Client: The target is a DUF7079 domain-containing protein from Pseudomonadaceae: MNDPARESVWLALSELWLDTELDEGGRAAIAGILSISGFSVDELDAIYRLEVAPVVWSNTWVTAGVWDGFDPDWLFEACRRNQQRRHSLWHRGRCRLLRRAMTAAVEKDWRKIRAQL

The starting antibody Fv, numbered sequentially along each chain, is: VH: QVQLVQSGAEVKKPGASVKVSCKAFGYTFTYSAIHWVRQAPGQGLEWVGWIDGRSGGTRYAQKFQGRVTMTRDTSISTAYMELSRLRSDDTAVYYCARHNLTGGRLALDYWGQGTMVTVSS VL: DIQMTQSPSSVSASVGDRVTIACQASQSVYSILNWYQQRPGKAPQLLIYKASTLQSGVPSRFSGSGSGTDFTLTINSLQPEDFATYYCQQAYLPPYTFGGGTKLEIK

Folding the sequences together gives this model.
């Protein structure tokens, strides 16, 4: 069953891991979508940490240059699997242990986006 | 080729409501937001609000809060704006415009042709 | 709300002239500023986004500059088809407000 609000959040957050460095405009675009999602800042942070980062951190961005973003169908399926296991102690433990590897490159931008929410 | 096609002109009396449609072609509707912008005759552009094509989430300018409702139907790639309790100063051309949600572009890159809404007694 | 002030409200110029249009925001919008051209009877068209990046298909005689609160649109070597009204828009915080417009008339 679709969760369109969460899917919009997954897509917006995934842009943090694109190969292009974000500027103020890119951060504002992401913040704009998140601001109308209906999720609290704390829940958005949880989705970032537990649902999106574990999917995209390994840079499945192939060298063939899909610079406009991740394939949405693939992204939604992968994030949905993480959503289903987000309360699993195993999944949460893995995300905590690998937090730095998953998010270090993008955490600064995420912090700036959160400040706009 | 990206195109936004709006419904035809409307003439309404004060107190009525109007619903304008905006059908999208040439792109994946759920990867974009639709903004609504109006222009009274001889006047500048005024931002009314926007809707996320995928989630249906909305934000309206304070001036219109309580009178405007934006919706969409993803199955036919169409956005709608309904404005209620019309007044004569709501007479304007109403535009829909696309904001591509991917690639960090906060700009209205494609516009519909506009829908003239005339409110008169 | 962020107020956007454009100046001048209108300008007359000749073909070949250089025209500069100013836009001032009531608070910093960083570089998140767009410019639109609206020809008489037509919908607006995007010219410039992120203050200085030309939209695809826009002639190189158009340029934008500025950041923070002060922005300019420059048209070098004005052409007859540039007769239009120009609007700035901040896209930093909703409501995403427009400037009042600058009407460019060709002598």
């Amino acid at each position: 069953m679709n969760d369109p609000a969460r899917e919009s959040v997954w897509l917006a957050l995934s842009e943090l891991w694109l190969d292009t460095e974000l500027d103020e405009g890119g951060r504002a675009a992401i913040a704009g979508i998140l601001s109308i999602s209906g999720f609290s800042v704390d829940e958005l942070d949880a989705i970032y940490r537990l649902e999106v980062a574990p999917v995209v951190w390994s840079n499945t961005w192939v060298t063939a240059g899909v610079w406009d973003g991740f394939d949405p169908d693939w992204l939604f399926e992968a994030c949905r699997r993480n959503q289903q296991r987000r309360h699993s102690l195993w999944h949460r433990g893995r995300c905590r242990l690998l937090r730095r590897a998953m998010t270090a490159a993008v955490e600064k931008d995420w912090r700036k986006i959160r400040a706009q929410l | 080729q990206v195109q936004l096609v709006q419904s035809g002109a409307e003439v309404k009396k004060p107190g009525a409501s109007v619903k304008v449609s905006c059908k999208a072609f040439g792109y994946t509707f759920t990867y974009s937001a639709i903004h609504w912008v109006r222009q009274a005759p001889g006047q500048g552009l005024e931002w009314v609000g926007w809707i996320d094509g995928r989630s249906g989430g909305t934000r309206y300018a304070q001036k219109f809060q309580g009178r405007v409702t934006m919706t969409r139907d993803t199955s036919i790639s169409t956005a709608y704006m309904e404005l209620s309790r019309l007044r004569s100063d709501d007479t304007a051309v109403y535009y829909c415009a696309r904001h591509n949600l991917t690639g960090g572009r906060l700009a209205l890159d494609y516009w519909g042709q506009g829908t003239m809404v005339t409110v008169s007694s | 709300d962020i107020q956007m002030t454009q100046s001048p409200s209108s300008v007359s110029a000749s073909v070949g002239d250089r025209v500069t249009i100013a836009c001032q925001a009531s608070q910093s919008v960083y570089s998140i500023l767009n410019w639109y051209q609206q020809r008489p009877g037509k919908a607006p068209q995007l010219l410039i986004y992120k203050a200085s990046t030309l939209q695809s298909g826009v002639p190189s005689r158009f340029s934008g500059s500025g950041s923070g609160t002060d922005f300019t649109l420059t048209i070098n070597s004005l052409q007859p088809e540039d007769f239009a009204t120009y609007y700035c828009q901040q896209a930093y915080l909703p409501p995403y407000t427009f400037g009042g417009g600058t009407k460019l008339e060709i002598k």

Consultant: Every structure and binding change discussed here is a computational prediction, not an observation.

Client: I'm thinking about H:W50F for the first round. This CDR-H2 tryptophan rests against target G32, I33 and I36. Worth it?

Consultant: Probably not; binding is predicted to fall sharply. The variant has no reliable placement on the target. Phenylalanine is still aromatic, but its smaller ring may cover too little of this hydrophobic helix face. The starting design remains the parent sequence, the one each new variant is built on and compared with.

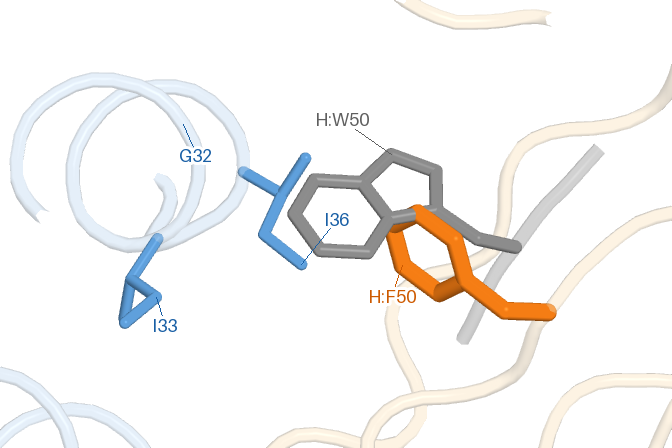
H:W50F is shown with the old side chain gray, the new one orange, and target G32, I33 and I36 blue. Throughout, dashed lines are the polar contacts of just the one model drawn; the discussion ignores those that don't recur across predictions.

Client: In CDR-H3, H:L106 lies against target A28 and A29. What is the expected affinity change for H:L106F?

Consultant: None to speak of. Phenylalanine only grazes target A29, which suggests that the leucine's packing contributes little. The parent sequence keeps leucine.

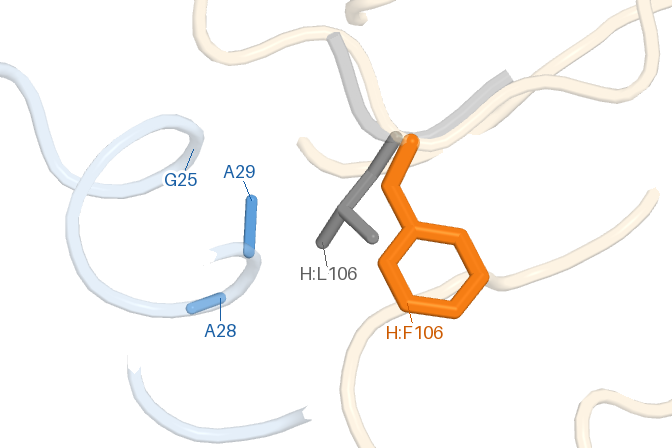
H:L106F is shown with target G25, A28 and A29.

Client: L:I32, in CDR-L1, contacts target E24 and G25. Should L:I32R be considered a downgrade from the parent sequence?

Consultant: Yes, a large predicted downgrade, so isoleucine stays. No dependable bound arrangement emerges. Arginine might seem a natural partner for target E24, but the site may suit a compact side chain better than a long, charged one.

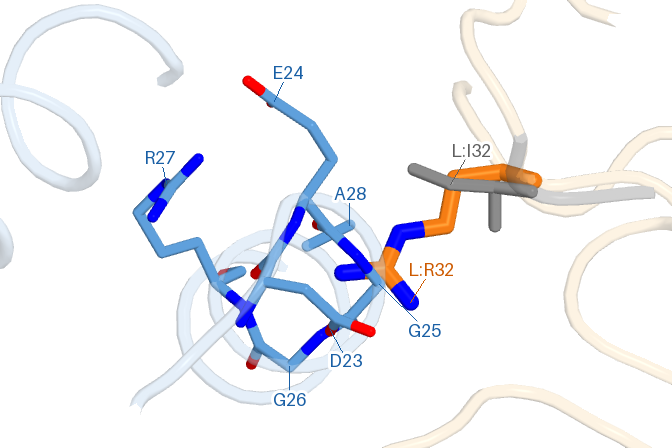
L:I32R is overlaid on the parent sequence's pose, with target D23 through A28.

Client: H:Y31, in CDR-H1, leans on target P72. Does H:Y31L push affinity up or down?

Consultant: Up, by the prediction. Leucine keeps the contact with target P72 and adds target L11. A branched aliphatic side chain probably fits these two nonpolar residues better than a flat ring with a hydroxyl. H:Y31L joins the parent sequence.

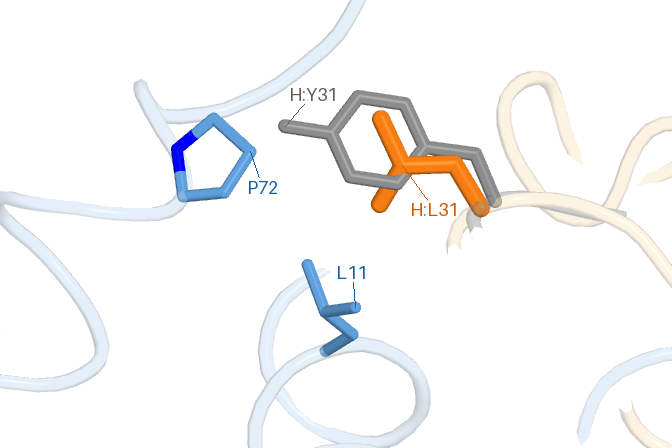
H:Y31L is shown with target L11 and P72.

Client: I need a binder at least as good as the parent sequence. H:S55, in CDR-H2, sits against target A5. Does H:S55R clear that bar?

Consultant: No, it is predicted to fall far short, and is dropped. The complex cannot be modelled with confidence. Serine lies close to the target helix, where there may be no room for arginine.

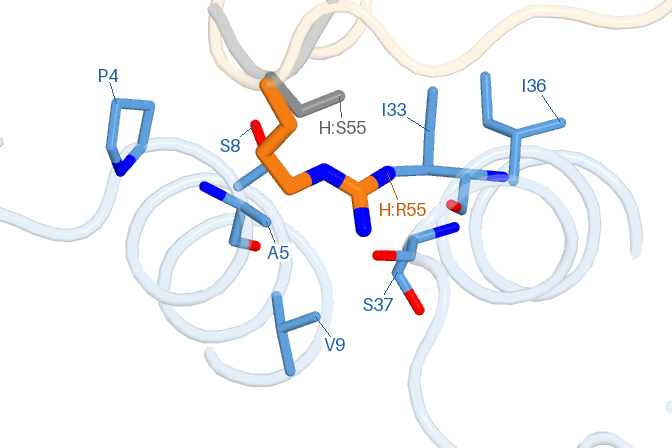
H:S55R is overlaid on the parent sequence's pose, with target residues including A5, S8 and I36.

Client: H:T102, in CDR-H3, only brushes target E15 and D68. Is H:T102R worth making?

Consultant: Probably, yes. A gain in binding is predicted. Arginine forms a salt bridge with target E15, lies against G69 and hydrogen-bonds to the backbone of F70. Its length and positively charged tip likely let it engage an acidic helix residue and a loop that threonine hardly reaches. H:T102R is carried forward.

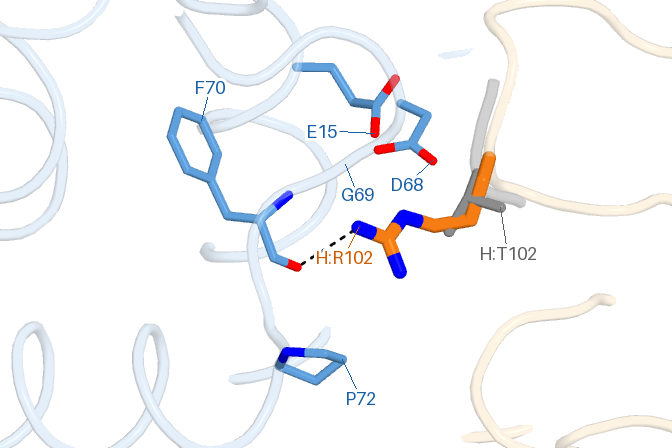
H:T102R is shown with target E15, D68, G69, F70 and P72.

Client: H:D52 in CDR-H2 hydrogen-bonds to target S8. In CDR-H3, H:G104 shares a backbone-to-backbone hydrogen bond with target G26, and H:R105 skims target G25 and A29. What affinity change is expected for H:D52N+H:G104S+H:R105T?

Consultant: A large decrease is expected. No trustworthy pose remains to explain it. The mutations remove two charges and put a side chain on a flexible glycine position, and any of those could matter. None is kept.

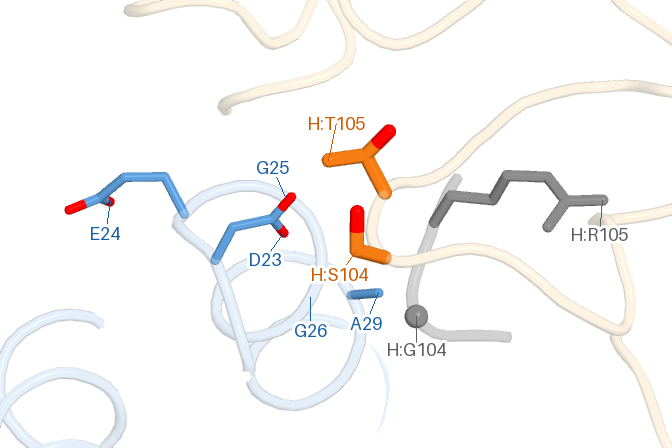
H:G104S and H:R105T are overlaid on the parent sequence's pose, with target D23 through G26 and A29.

Client: H:L31 touches target L11 and P72, H:G57 in CDR-H2 just reaches target I36, and H:G104 has its backbone bond to target G26. Would H:L31Y+H:G57Y+H:G104S count as a downgrade?

Consultant: Yes, a severe one in the prediction, so the parent sequence stands. The binder's position becomes uncertain. Undoing the earlier leucine gain plausibly costs something, and replacing two glycines could crowd the interface or strain the loops, but this round cannot separate those effects.

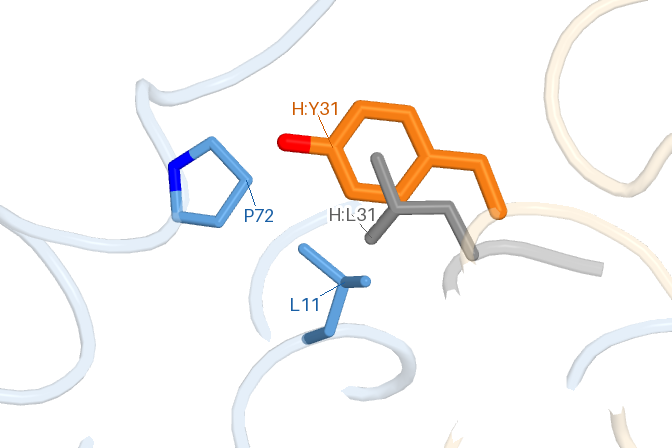
H:L31Y is shown with target L11 and P72.

Client: In the current parent sequence, H:S55 touches target A5 and makes a backbone hydrogen bond to target S8. I'd welcome your opinion on whether H:S55N moves affinity up or down.

Consultant: Down, and far down, as modelled. Asparagine holds no lasting contact, the binder shifts, and H:R102 loses its salt bridge to target E15. Even a modest increase in size here seems enough to disturb another loop's contacts. Serine stays.

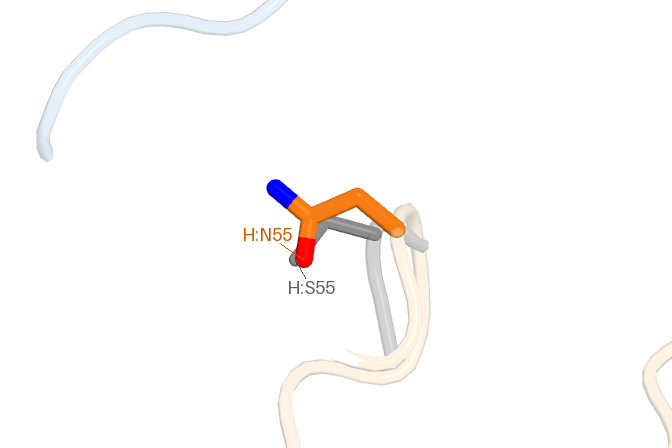
H:S55N is shown with the old binder overlaid on the new pose and no target residue near enough to draw.

Client: H:R54, in CDR-H2, lies against target P4, E7 and F76 and forms a salt bridge with E7. Is H:R54Y at least as good as the parent sequence?

Consultant: No, its predicted binding falls well short. Tyrosine touches the same residues plus target S8, and H:R102 gains a hydrogen bond to the backbone of target D68. However, the salt bridge to E7 gives way to a hydrogen bond. The charge pair apparently matters more than the added contacts, and arginine is retained.

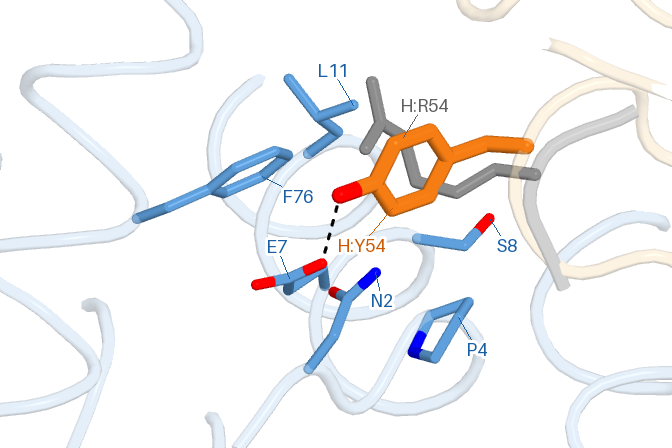
H:R54Y is shown with target residues including P4, E7, S8 and F76.

Client: I'm thinking about H:W50V, replacing the tryptophan that covers target G32, I33 and I36. Worth it?

Consultant: Probably not; a steep fall in binding is predicted. Valine makes no stable contact with the target. H:L106 settles against target A28 and A29, but H:G104 loses its backbone bond to target G26. Together with the phenylalanine result, this suggests the patch needs tryptophan's broad ring, and that being hydrophobic is not enough. Tryptophan stays.

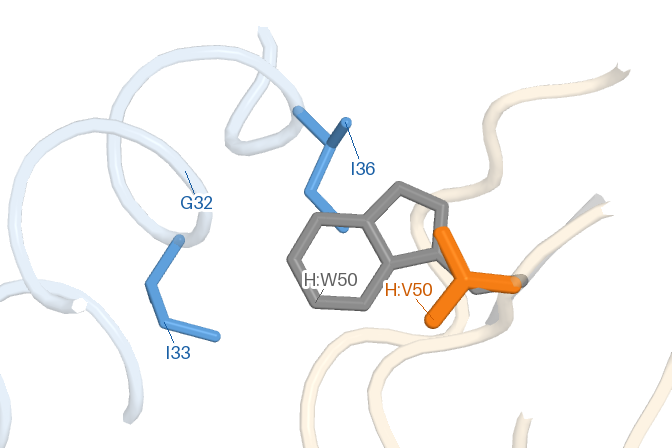
H:W50V is shown with target G32, I33 and I36.

Client: What affinity change is expected for H:S55Y, at the serine that contacts target A5 and S8?

Consultant: A large predicted decrease, leaving the parent sequence as it is. The variant finds no convincing way to sit on the target. Charged, polar and aromatic replacements all fare badly here, and all are larger than serine, so limited space is the simplest inference.

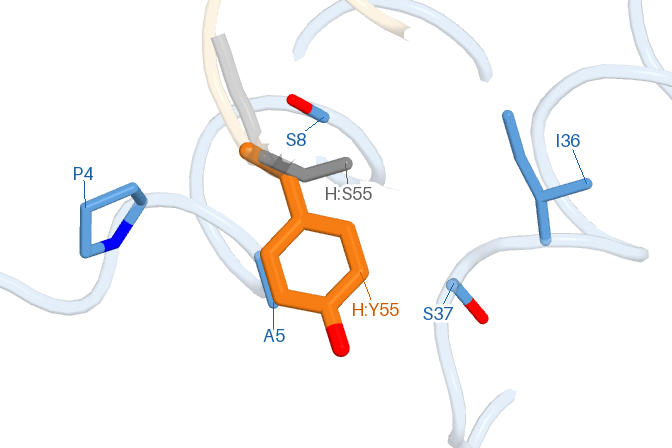
H:S55Y is shown with target P4, A5, S8, I36 and S37.

Client: H:R54 pairs with target E7 and also touches P4 and F76. Does H:R54A push affinity up or down?

Consultant: Down, by a wide computed margin. Alanine reaches only target P4. Elsewhere, H:R102 picks up target L11 while H:L31 loses it, and the bond between H:G104 and target G26 disappears. Alanine and tyrosine both forfeit the salt bridge, which again points to the charge. The mutation is set aside.

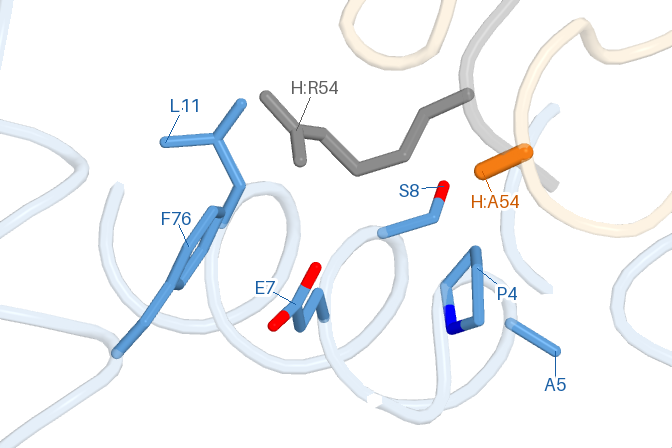
H:R54A is shown with target residues including P4, E7, L11 and F76.

Client: H:A33 in CDR-H1 has no consistent target contact, while H:D52 bonds to target S8 and H:G104 to the backbone of target G26. Should H:A33V+H:D52S+H:G104S be considered a downgrade?

Consultant: Yes, a major predicted downgrade, and nothing carries forward. The modelled complex is too uncertain to read contacts from. Both variants that replace H:D52 do poorly, as do all three containing H:G104S, but neither position is changed alone, so the cause remains open.

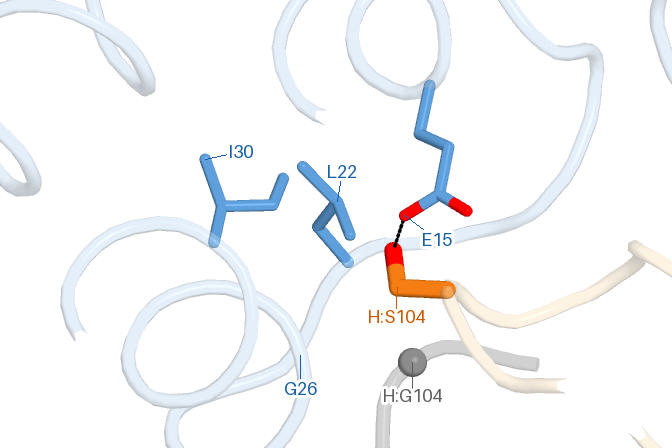
H:G104S is shown with target E15, L22, G26 and I30.

Client: H:G104 bonds to the backbone of target G26, H:R105 lightly touches target G25 and A29, and L:I32 rests on target E24 and G25. I need to at least match the parent sequence. Does H:G104N+H:R105Y+L:I32V clear that bar?

Consultant: Yes, and it is predicted to surpass it. H:N104 lies against target E15 and hydrogen-bonds to it, in place of the bond to G26. H:Y105 rests on target G25, where the absence of a side chain may let a ring approach the helix closely. L:V32 preserves the isoleucine's contacts. No single mutation can take the credit, though glycine is evidently not essential at H:104. All three enter the parent sequence.

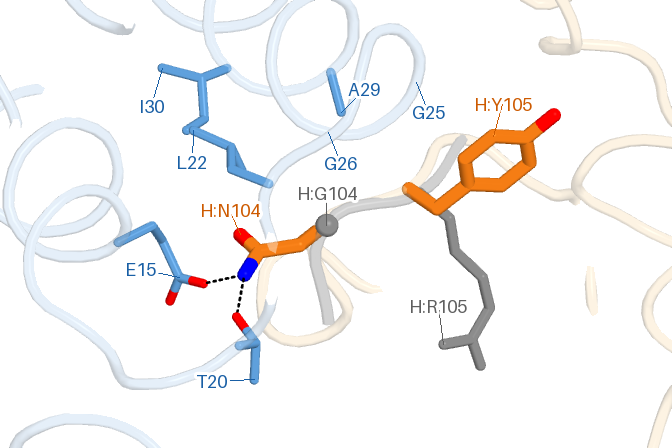
H:G104N and H:R105Y are shown with target residues including E15, G25, G26 and A29.

Client: Which design is best overall?

Consultant: The one carrying H:Y31L+H:T102R+H:G104N+H:R105Y+L:I32V. It is predicted to bind far better than the start, with a confidently modelled interface: VH: QVQLVQSGAEVKKPGASVKVSCKAFGYTFTLSAIHWVRQAPGQGLEWVGWIDGRSGGTRYAQKFQGRVTMTRDTSISTAYMELSRLRSDDTAVYYCARHNLRGNYLALDYWGQGTMVTVSS VL: DIQMTQSPSSVSASVGDRVTIACQASQSVYSVLNWYQQRPGKAPQLLIYKASTLQSGVPSRFSGSGSGTDFTLTINSLQPEDFATYYCQQAYLPPYTFGGGTKLEIK

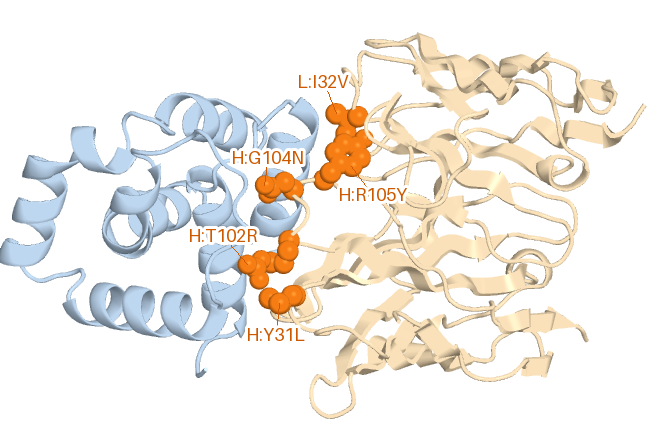
The whole final complex is shown with the target pale blue, the binder pale orange and side chains that differ from the start as orange spheres.

Client: What does this target want from a binder?

Consultant: In CDR-H2, the predictions favor a broad tryptophan at H:50 over target G32, I33 and I36, a positive arginine at H:54 for target E7, and a small serine at H:55 beside target A5. H:D52 bonds to target S8 and seems prudent to keep, though its contribution is not isolated.

They also favor an aliphatic leucine at H:31 for target L11 and P72, and a long hydrogen-bond donor, arginine, at H:102. In the best design, that arginine bonds to the backbone of target D68 and F70 and no longer shows its salt bridge, while H:N104 engages target E15. Further packing comes from H:L101 on target I33, H:Y105 on target G25, L:Y30 and the compact L:V32 around target E24, and L:Y92 on target A28.

The predictions argue against shrinking H:W50, removing the charge of H:R54, enlarging H:S55 or putting arginine at L:32.